# An antibody Fv against a fructose phosphotransferase

The target was a bacterial protein-N(pi)-phosphohistidine--D-fructose phosphotransferase, possibly a single domain of it.

Target sequence: MYIVCVAACPTGVAHTYMAAEALEMVGRQRGHEVKVETQGGMGVENEITADDLARAGAVIIAADVAITGKERFDGMMKLECSVADPIKFGEAVFEAIEAEIANG

Starting Fv, numbered sequentially along each chain: VH: QVQLQQSGAELVRPGTSVKMSCKAAGYNSDYYWMGWIKQRPGHGLEWIGDISPRFGLINYNEKFKVKATLTADTSSVTAYMQLSSLTSEDSAIYYCTRENSLQGLYWGQGTLVTVSA VL: DIVMTQSPSSLAMSVGQKVTLSCKSSQSLYRKSLKKNFLAWYQQKPGQSPKMLVYFASNRASGVPDRFIGSGSGTDFTLTISSVQAEDLADYFCQQYSPYSMTFGAGTKLELK

Backbone model:
């Protein structure tokens, strides 16, 4: 499944990129195609586009701060968690969104 | 199948340091956390801390943050723990674990440390 | 900081009996975002490393017999052994595993009568 993600943390640096890397690694291992937008000290990187949203089956928001443009995901199957969750418990993050999709 | 091989038993004197290792095999990913757990007879299991070599992150139990130092070598998939200023209270079996598996934790065989005057 | 309290401290049982072990945490282990209780159960036989029985409160680990049943949510958890076997003689520990810390209960020793 195509899953789009946003990672954001208060410092906007190390944990944001670690979360993004973890989401990509774990998502691919579980058979998903994953794109991760980061919102950090460098601003918005790898931004989720309208074309991405048209393809996406779900969104994961791994953030410790409010994200920019959260309204883009209104009406989508969504999991919201902390930035630490993909870093430490990435498989649980994907299991949770996969369970929502199956029920949904 | 993940296997964790720990270094051999240590007989050491009070006031010295000891460094032990835990080598992982059978991993298909750089996404892992390695933990360390102390067990003394009658004292149960105490979590010391964990390390993510890929992300360079370390968490310590506050009780052990002065006693223990965690390091890792990503290329050999090996975690290390050094215990400093050893006392008789440090005599224990020390287990390493893989902490972030949904299919169960994998435990090493343990490293026995005996601190004897 | 999360304190794990297990009861009883020891228990003597006959083969075939139902055993229920209790584990209580000082804080909720339920993470609403992930819809999981971050609670595990371990078995440790004399002279061996601990073996995981249950993760996320109710999921049996690979190779664990179905007589081991984890249940509970929030702060109150149980491990049930529906029909105790001779090989179940062991110490049983519960564990919470939050992102930044892990703590274990003091354990329950299961003995056969």
């Amino acid at each position: 499944m195509y899953i789009v993600c946003v990672a954001a943390c208060p410092t906007g640096v190390a944990h944001t990129y670690m979360a993004a890397e973890a989401l990509e690694m774990v998502g691919r291992q579980r058979g998903h195609e994953v794109k991760v937008e980061t919102q950090g000290g460098m601003g918005v990187e790898n931004e989720i586009t309208a074309d991405d949203l048209a393809r996406a089956g779900a969104v994961i928001i791994a953030a410790d701060v409010a994200i920019t443009g959260k309204e883009r995901f209104d009406g989508m199957m969504k999991l919201e968690c902390s930035v630490a969750d993909p870093i430490k418990f990435g498989e649980a993050v994907f299991e949770a969104i996969e369970a929502e999709i199956a029920n949904g | 199948q993940v296997q964790l091989q720990q270094s051999g038993a240590e007989l050491v004197r009070p006031g010295t340091s000891v460094k032990m290792s835990c080598k992982a095999a059978g991993y298909n990913s750089d996404y892992y956390w390695m933990g360390w757990i102390k067990q003394r007879p009658g004292h149960g299991l105490e979590w010391i801390g964990d390390i993510s070599p890929r992300f360079g992150l370390i968490n310590y139990n506050e009780k052990f943050k002065v006693k223990a130092t965690l390091t890792a070598d990503t290329s050999s998939v090996t975690a290390y723990m050094q215990l400093s200023s050893l006392t008789s209270e440090d005599s224990a079996i020390y287990y390493c674990t893989r902490e972030n598996s949904l299919q169960g934790l994998y435990w090493g065989q343990g490293t026995l440390v005996t601190v004897s005057a | 900081d999360i304190v794990m309290t297990q009861s009883p401290s020891s228990l003597a049982m006959s083969v075939g009996q139902k055993v229920t072990l209790s584990c209580k945490s000082s804080q909720s282990l339920y993470r609403k975002s992930l819809k999981k209780n971050f609670l595990a159960w371990y078995q440790q036989k004399p002279g061996q490393s601990p073996k995981m029985l249950v993760y996320f409160a109710s999921n049996r680990a690979s190779g664990v017999p179905d007589r081991f049943i984890g249940s509970g949510s929030g702060t109150d958890f149980t491990l049930t052994i529906s029909s105790v076997q001779a090989e179940d003689l062991a110490d049983y520990f519960c564990q919470q595993y939050s992102p930044y810390s892990m703590t274990f209960g003091a354990g329950t020793k299961l003995e056969l009568k």

All structures and outcomes here were computed, and none was tested by experiment.

## The heavy-chain loops and their light-chain neighbours

When VH F55→R and VH L102→E were introduced into the starting sequence, predicted binding declined. VH F55 had rested against target M18, E21, A22 and I87, and VH L102 against target E91. The mutant could not be placed reliably, so its contacts are unknown. Burying a charge at VH 55, or bringing an acid near target E91, may have been costly.

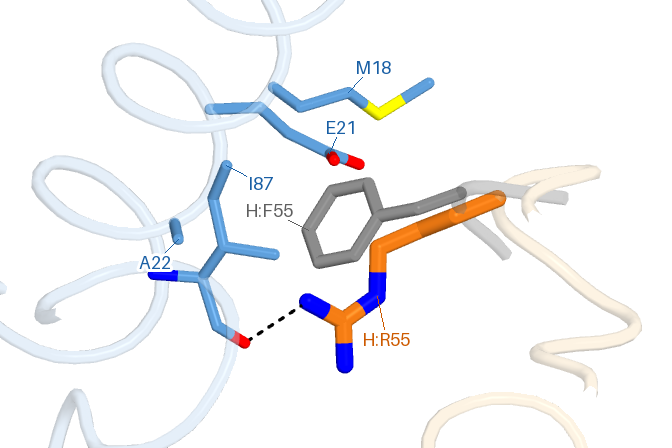
VH F55→R beside target M18, E21, A22 and I87, with the old side chain gray, the new one orange and target residues blue. These views use one predicted model apiece and draw its polar contacts as dashes; the text counts only contacts that most of the models share.

With VH E99→D and VL L34→V, what we saw was much looser predicted binding. VH E99 had formed a salt bridge with target K88, and VL L34 had touched target V93. Both replacements are a carbon shorter and may have fallen short of their partners, but the model found no dependable pose to confirm this.

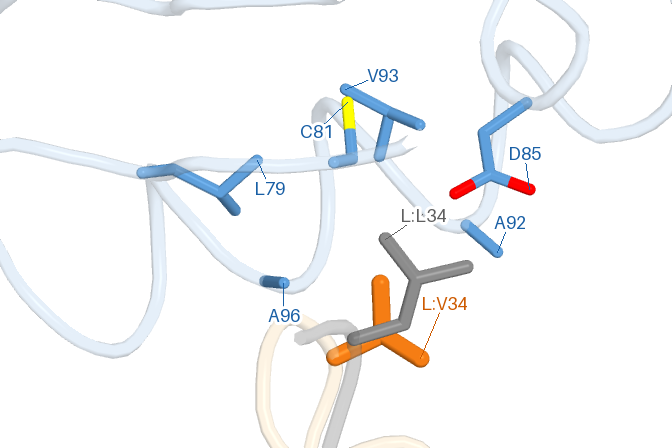
VL L34→V among target L79, C81, D85, A92, V93 and A96.

In the model, VH F55→L with VH N100→D appeared to leave the Fv worse at binding the target. Leucine offered less surface than the ring that had covered target M18, E21, A22 and I87, while VH N100 had only grazed target K88. The pose was again uncertain, and neither mutation could be singled out.

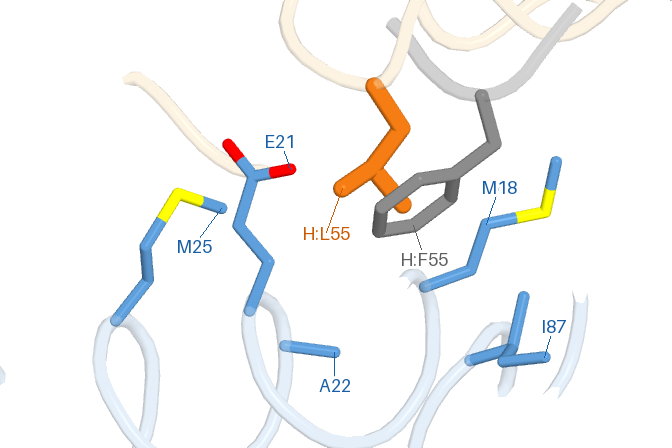
VH F55→L near target M18, E21, A22, M25 and I87.

VH L102→F, together with VL F56→H, Y97→R and S98→N, likely made the Fv neither a tighter nor a looser binder than the parent sequence. VH 102 moved from target E91 to F89, VL 56 let go of target A92, and VL 98 remained peripheral. VL R97 kept contact with target F89 but put a positive charge near target K88, whose salt bridge to VH E99 disappeared. New hydrogen bonds from VH S101 to the target G90 and E91 backbone, and from VH Q103 to target E95, may have compensated. The starting sequence remained the parent.

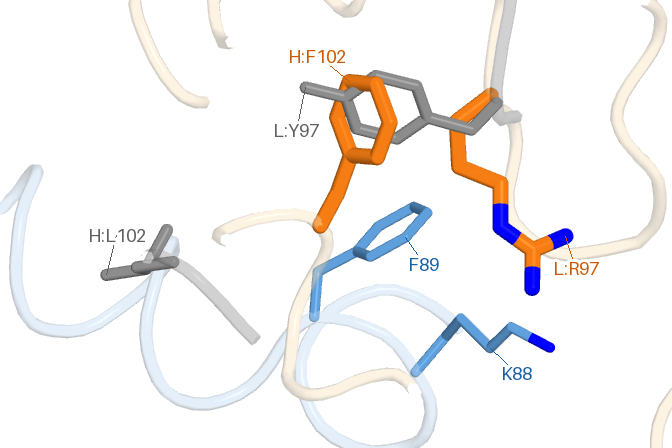
VH L102→F and VL Y97→R near target K88 and F89, with the old binder laid onto the new pose.

## CDR-H1 and CDR-H2 along the target helix

Carrying VH R54→Q, F55→L and L57→F plus VL Y97→S, the Fv was improved in predicted binding over the parent sequence. VH 54 traded its salt bridge with target E21 for packing against M25, and VH L55 settled on target E21 and M25. VH F57 still met target M18, and VL S97 still met F89. VL R31 gained target F89 and VL Y100 gained H15 and A84, although VH Y31 lost some of its hold on target P86 to K88.

Nonpolar contact with the methionines may have outweighed the lost salt bridge. VH F55→L had also appeared in an unsuccessful mutant, so its companions evidently mattered. This mutant became the parent sequence.

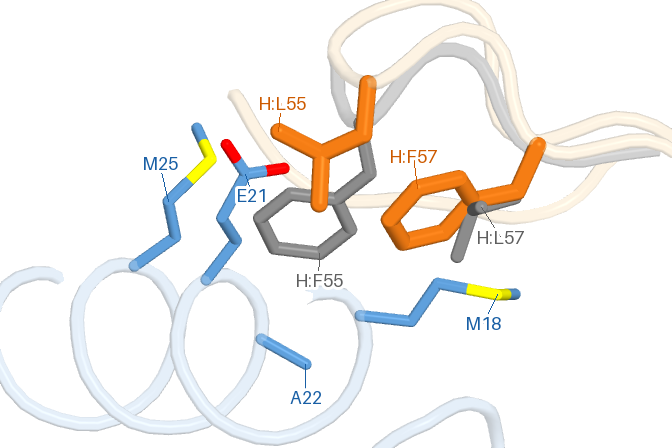
VH F55→L and L57→F against target M18, E21, A22 and M25, with the old binder laid onto the new pose.

When VH W33→G was introduced, predicted binding declined sharply. The tryptophan had lain against target I87 and K88 and hydrogen-bonded to the I87 backbone. Glycine has no side chain to do either job, and the complex could no longer be modelled with confidence, suggesting that the indole was an anchor.

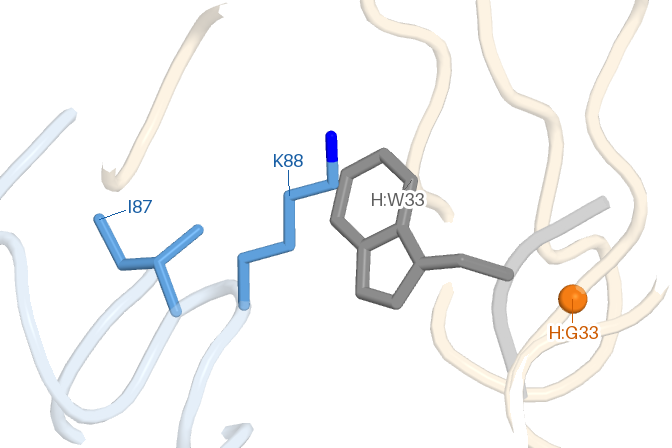
VH W33→G at target I87 and K88, with the mutant laid onto the parent's pose.

On introducing VH S29→R, Y31→N and L55→F with VL S98→G, we saw looser predicted binding. VH Y31 had spanned target A22, M25 and V26 and hydrogen-bonded to the I87 backbone, whereas asparagine kept only M25. VH F55 shifted from target M25 toward M18, and VH W33 lost its backbone hydrogen bond. VH 29 and VL 98 stayed marginal. Losing the tyrosine was a plausible cause, though it was not tested alone.

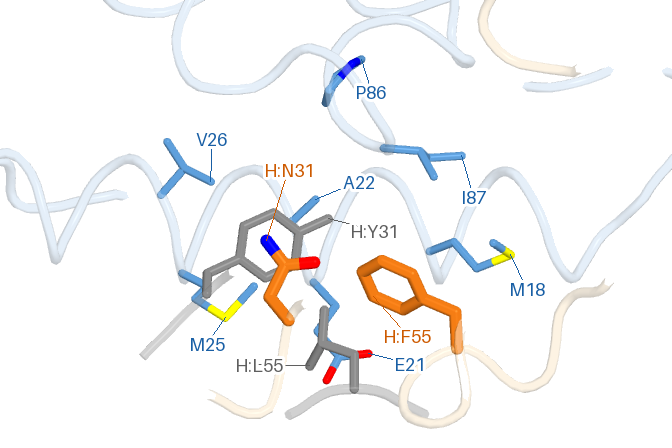
VH Y31→N and L55→F near target M18, E21, A22, M25, V26 and I87.

## The light-chain loops around target C81 and F89

In the model, VL S33→R appeared to leave the Fv far worse at binding. Serine had fitted against target C81, but arginine only brushed L79, E80 and C81. The pose shifted, taking VH Q54 and L55 off target M25 and VL R31 off F89. The long side chain probably lacked room, and so disturbed even distant contacts.

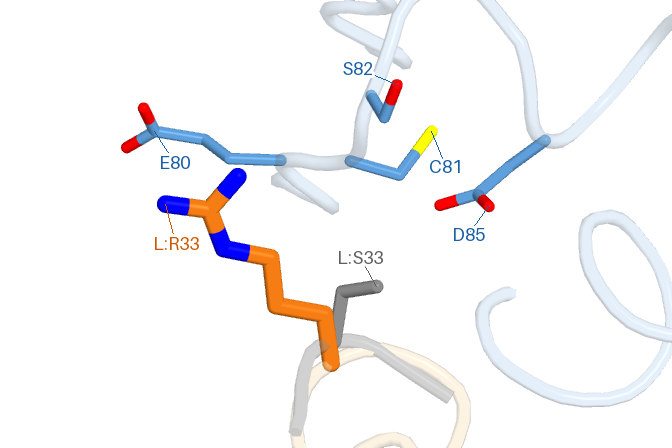
VL S33→R beside target E80, C81, S82 and D85.

VL Y100→F likely made the Fv a tighter binder than the parent sequence. Both rings sat against target H15, A84 and I87, so the contacts did not explain the gain. Perhaps the hydroxyl had been partly buried without a hydrogen-bond partner, a cost that phenylalanine avoids. The mutation was carried forward.

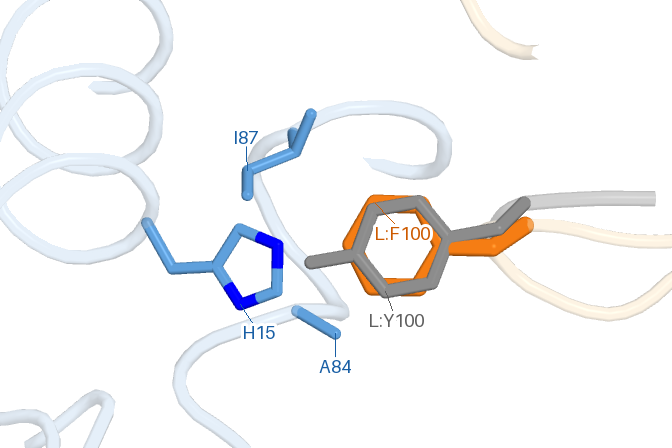
VL Y100→F against target H15, A84 and I87.

Carrying VL L34→Y and K35→R, the Fv was severely impaired in predicted binding. Tyrosine kept target A92 and V93, reached A96 and hydrogen-bonded to D85, but gave up F89. Arginine preserved the salt bridge to target E100. Nearby, VL S33 exchanged its packing on target C81 for a hydrogen bond to the E80 backbone, and VL K36 lost its salt bridge to E95. The larger ring may have displaced the loop.

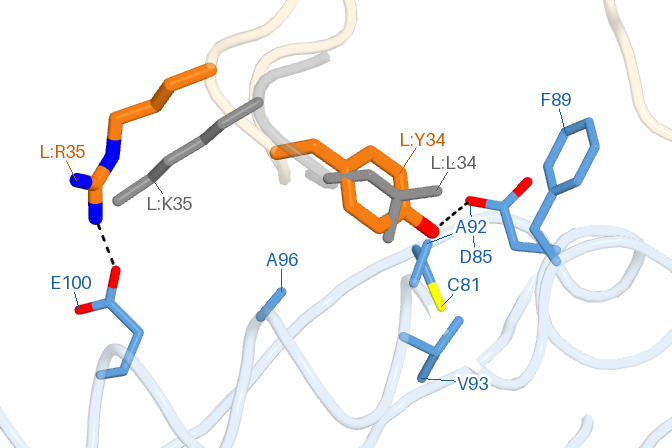
VL L34→Y and K35→R near target D85, F89, A92, V93, A96 and E100.

When VL R31→S was introduced, predicted binding fell steeply. Arginine had paired its charge with target D85 and also lain against F89. Serine made no lasting contact, and VL L34 lost target F89 too. The position seemed to need both length and positive charge, perhaps partly to support the neighbouring leucine.

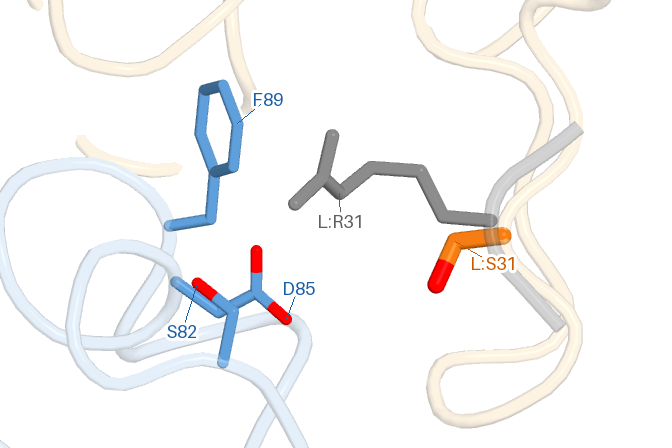
VL R31→S near target S82, D85 and F89.

With VH D30→S and VL R31→E, S33→W and K36→H, we saw far looser predicted binding. VL E31 put an acid beside target D85 in place of a salt bridge. VL H36 no longer reached target E95, and VL K35 parted from E100. VH S30 gained hydrogen bonds to target Q29, and VL W33 spread from target C81 across D85, A92, V93 and A96. That added contact apparently could not repay the lost charge pairing.

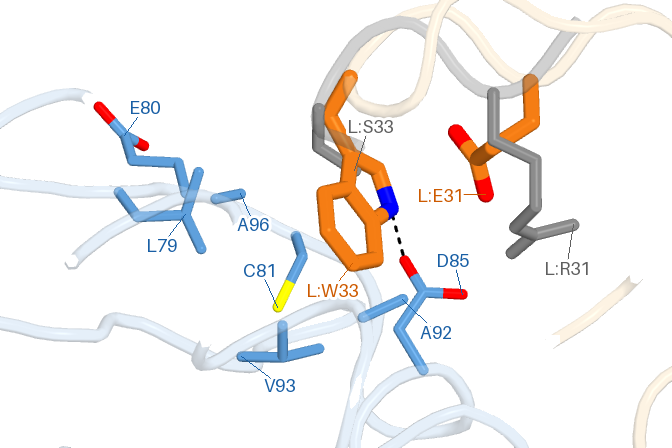
VL S33→W and R31→E near target C81, D85, A92, V93 and A96.

In the model, VL S33→A with VL F38→Y appeared to leave the Fv better at binding. VL 33 still touched target C81 and VL 38 still touched F89, so the contacts offered no clear reason. A small nonpolar methyl group may suit the cysteine, but the two mutations were not separated. Both entered the parent sequence.

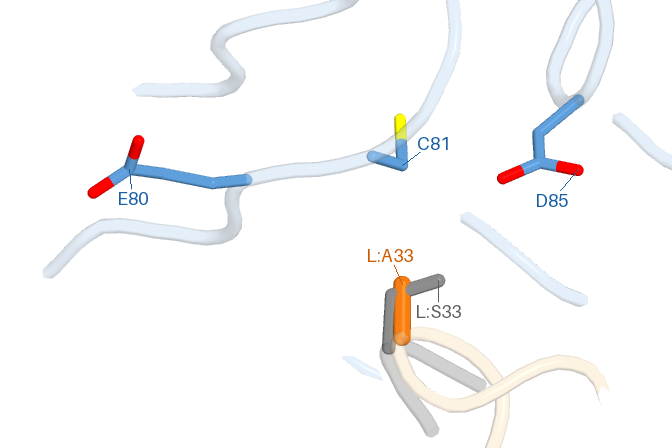
VL S33→A beside target E80, C81 and D85.

## CDR-H2 and the surroundings of target K88

VH D30→T and L55→D, with the reversions VL A33→S and Y38→F, likely made the Fv a much looser binder than the parent sequence. VH L55 had covered target E21, A22 and M25, whereas aspartate only skimmed M18. VH T30 stayed marginal, and VH Y31 lost target V26 and its hydrogen bonds to Q29 and I87. The reverted VL residues kept target C81 and F89, with serine adding a hydrogen bond to D85. An acid near target E21 was a likely liability, compounded by undoing the previous gain.

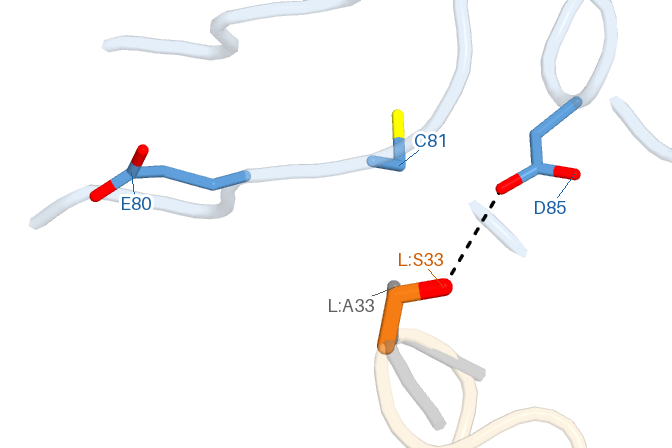
VL A33→S next to target E80, C81 and D85.

Carrying VH L55→Y alone, the Fv was greatly impaired in predicted binding. Tyrosine kept target E21 but lost A22 and M25. VH Y31 came away from target V26 and Q29, and VH F57 from E21, while VH W33 picked up M18. In this parent, the site seemed to prefer a compact aliphatic side chain to a ring with a polar tip.

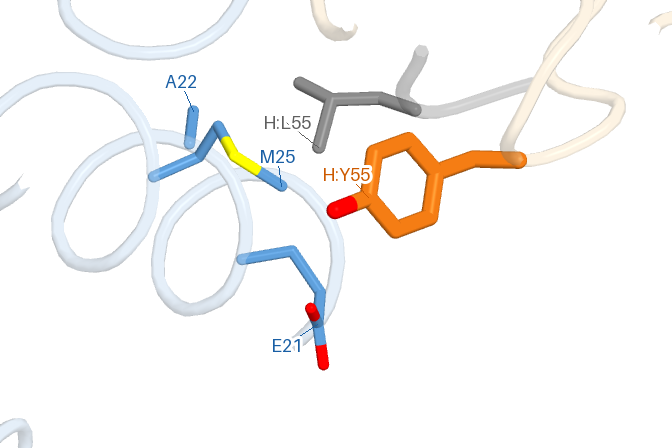
VH L55→Y against target E21, A22 and M25.

When VH D50→Q and E99→Y were introduced, predicted binding declined. Both acids had formed salt bridges with target K88. Glutamine scarcely reached it, while tyrosine lay against K88 and F89. The lysine found backbone hydrogen bonds at VL S98 and S101, but these neutral partners were probably poorer substitutes. VL K35 also lost target E100.

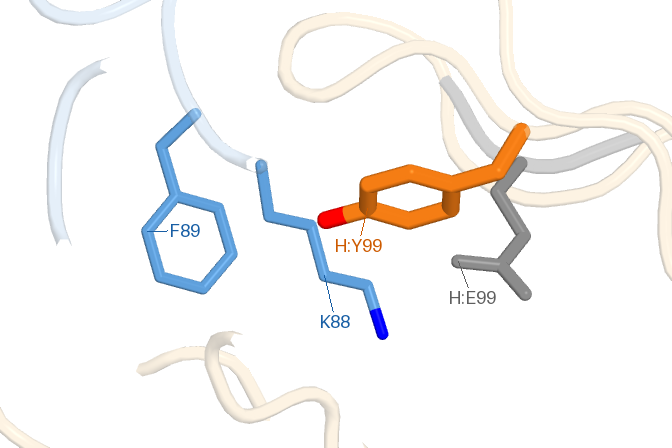
VH E99→Y beside target K88 and F89.

On introducing VH D30→N, D50→N and F57→S with VL S97→Y, we saw much looser predicted binding. VH N50 lost the salt bridge to target K88, and VH S57 barely reached M18, where phenylalanine had covered both M18 and E21. VH N30 remained peripheral. VL Y97 regained packing on target F89, but VL R31 lost it, and VH W33 left I87. Removing a charge partner and a hydrophobic contact together probably drove the decline.

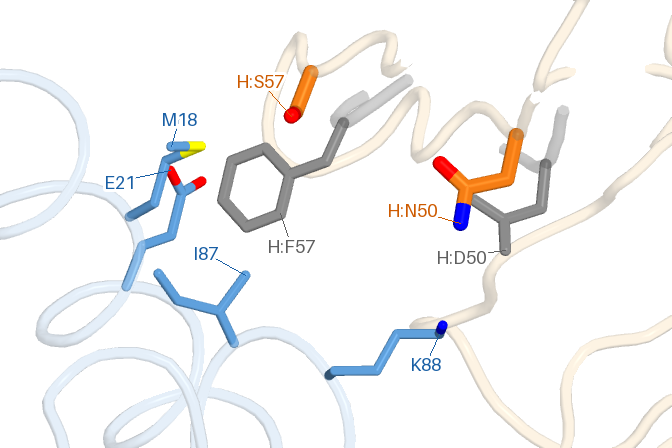
VH F57→S and D50→N near target M18, E21, I87 and K88.

## The whole interface

The best design carried VH R54→Q, F55→L and L57→F, and VL S33→A, F38→Y, Y97→S and Y100→F. It had a confidently modelled interface and was predicted to bind far better than the starting Fv.

Final sequence: VH: QVQLQQSGAELVRPGTSVKMSCKAAGYNSDYYWMGWIKQRPGHGLEWIGDISPQLGFINYNEKFKVKATLTADTSSVTAYMQLSSLTSEDSAIYYCTRENSLQGLYWGQGTLVTVSA VL: DIVMTQSPSSLAMSVGQKVTLSCKSSQSLYRKALKKNYLAWYQQKPGQSPKMLVYFASNRASGVPDRFIGSGSGTDFTLTISSVQAEDLADYFCQQSSPFSMTFGAGTKLELK

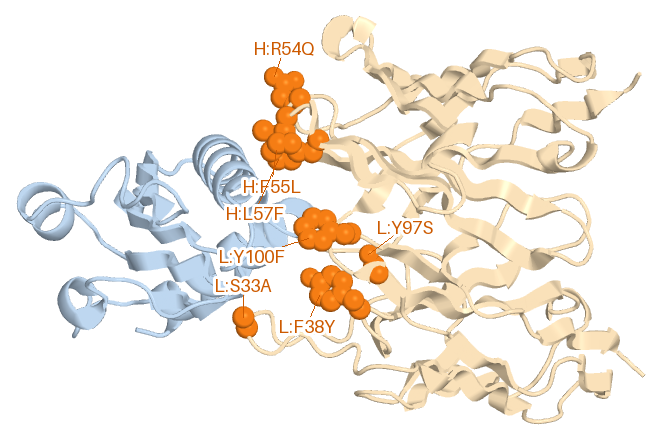
The final complex, with the target pale blue, the Fv pale orange and the side chains that differ from the start as orange spheres.

The predictions favored a binder built around the target loop from A84 to F89. Target K88 was best met by the acids VH D50 and E99, with the indole of VH W33 against I87 and K88. Target D85 called for a long, positive side chain, VL R31, which joined VL L34, Y38 and P99 around target F89. Target H15, A84 and I87 preferred phenylalanine to tyrosine at VL 100.

On the target helix from M18 to V26, the predictions favored uncharged packing by VH Y31, Q54, L55 and F57. Across the interface, they favored a small residue at VL 33 against target C81, leucine at VL 34 against A92 and V93, and a positive charge at VL 35 for E100.

The clearest things to avoid, each predicted to be costly on its own, were stripping the side chain from VH W33, shortening VL R31 to serine, and placing arginine at VL 33 or tyrosine at VH 55. Combined mutants also argued against acids near target E21 or D85, and against neutralizing the partners of K88. Extra contacts did not rescue mutants that gave up these anchors.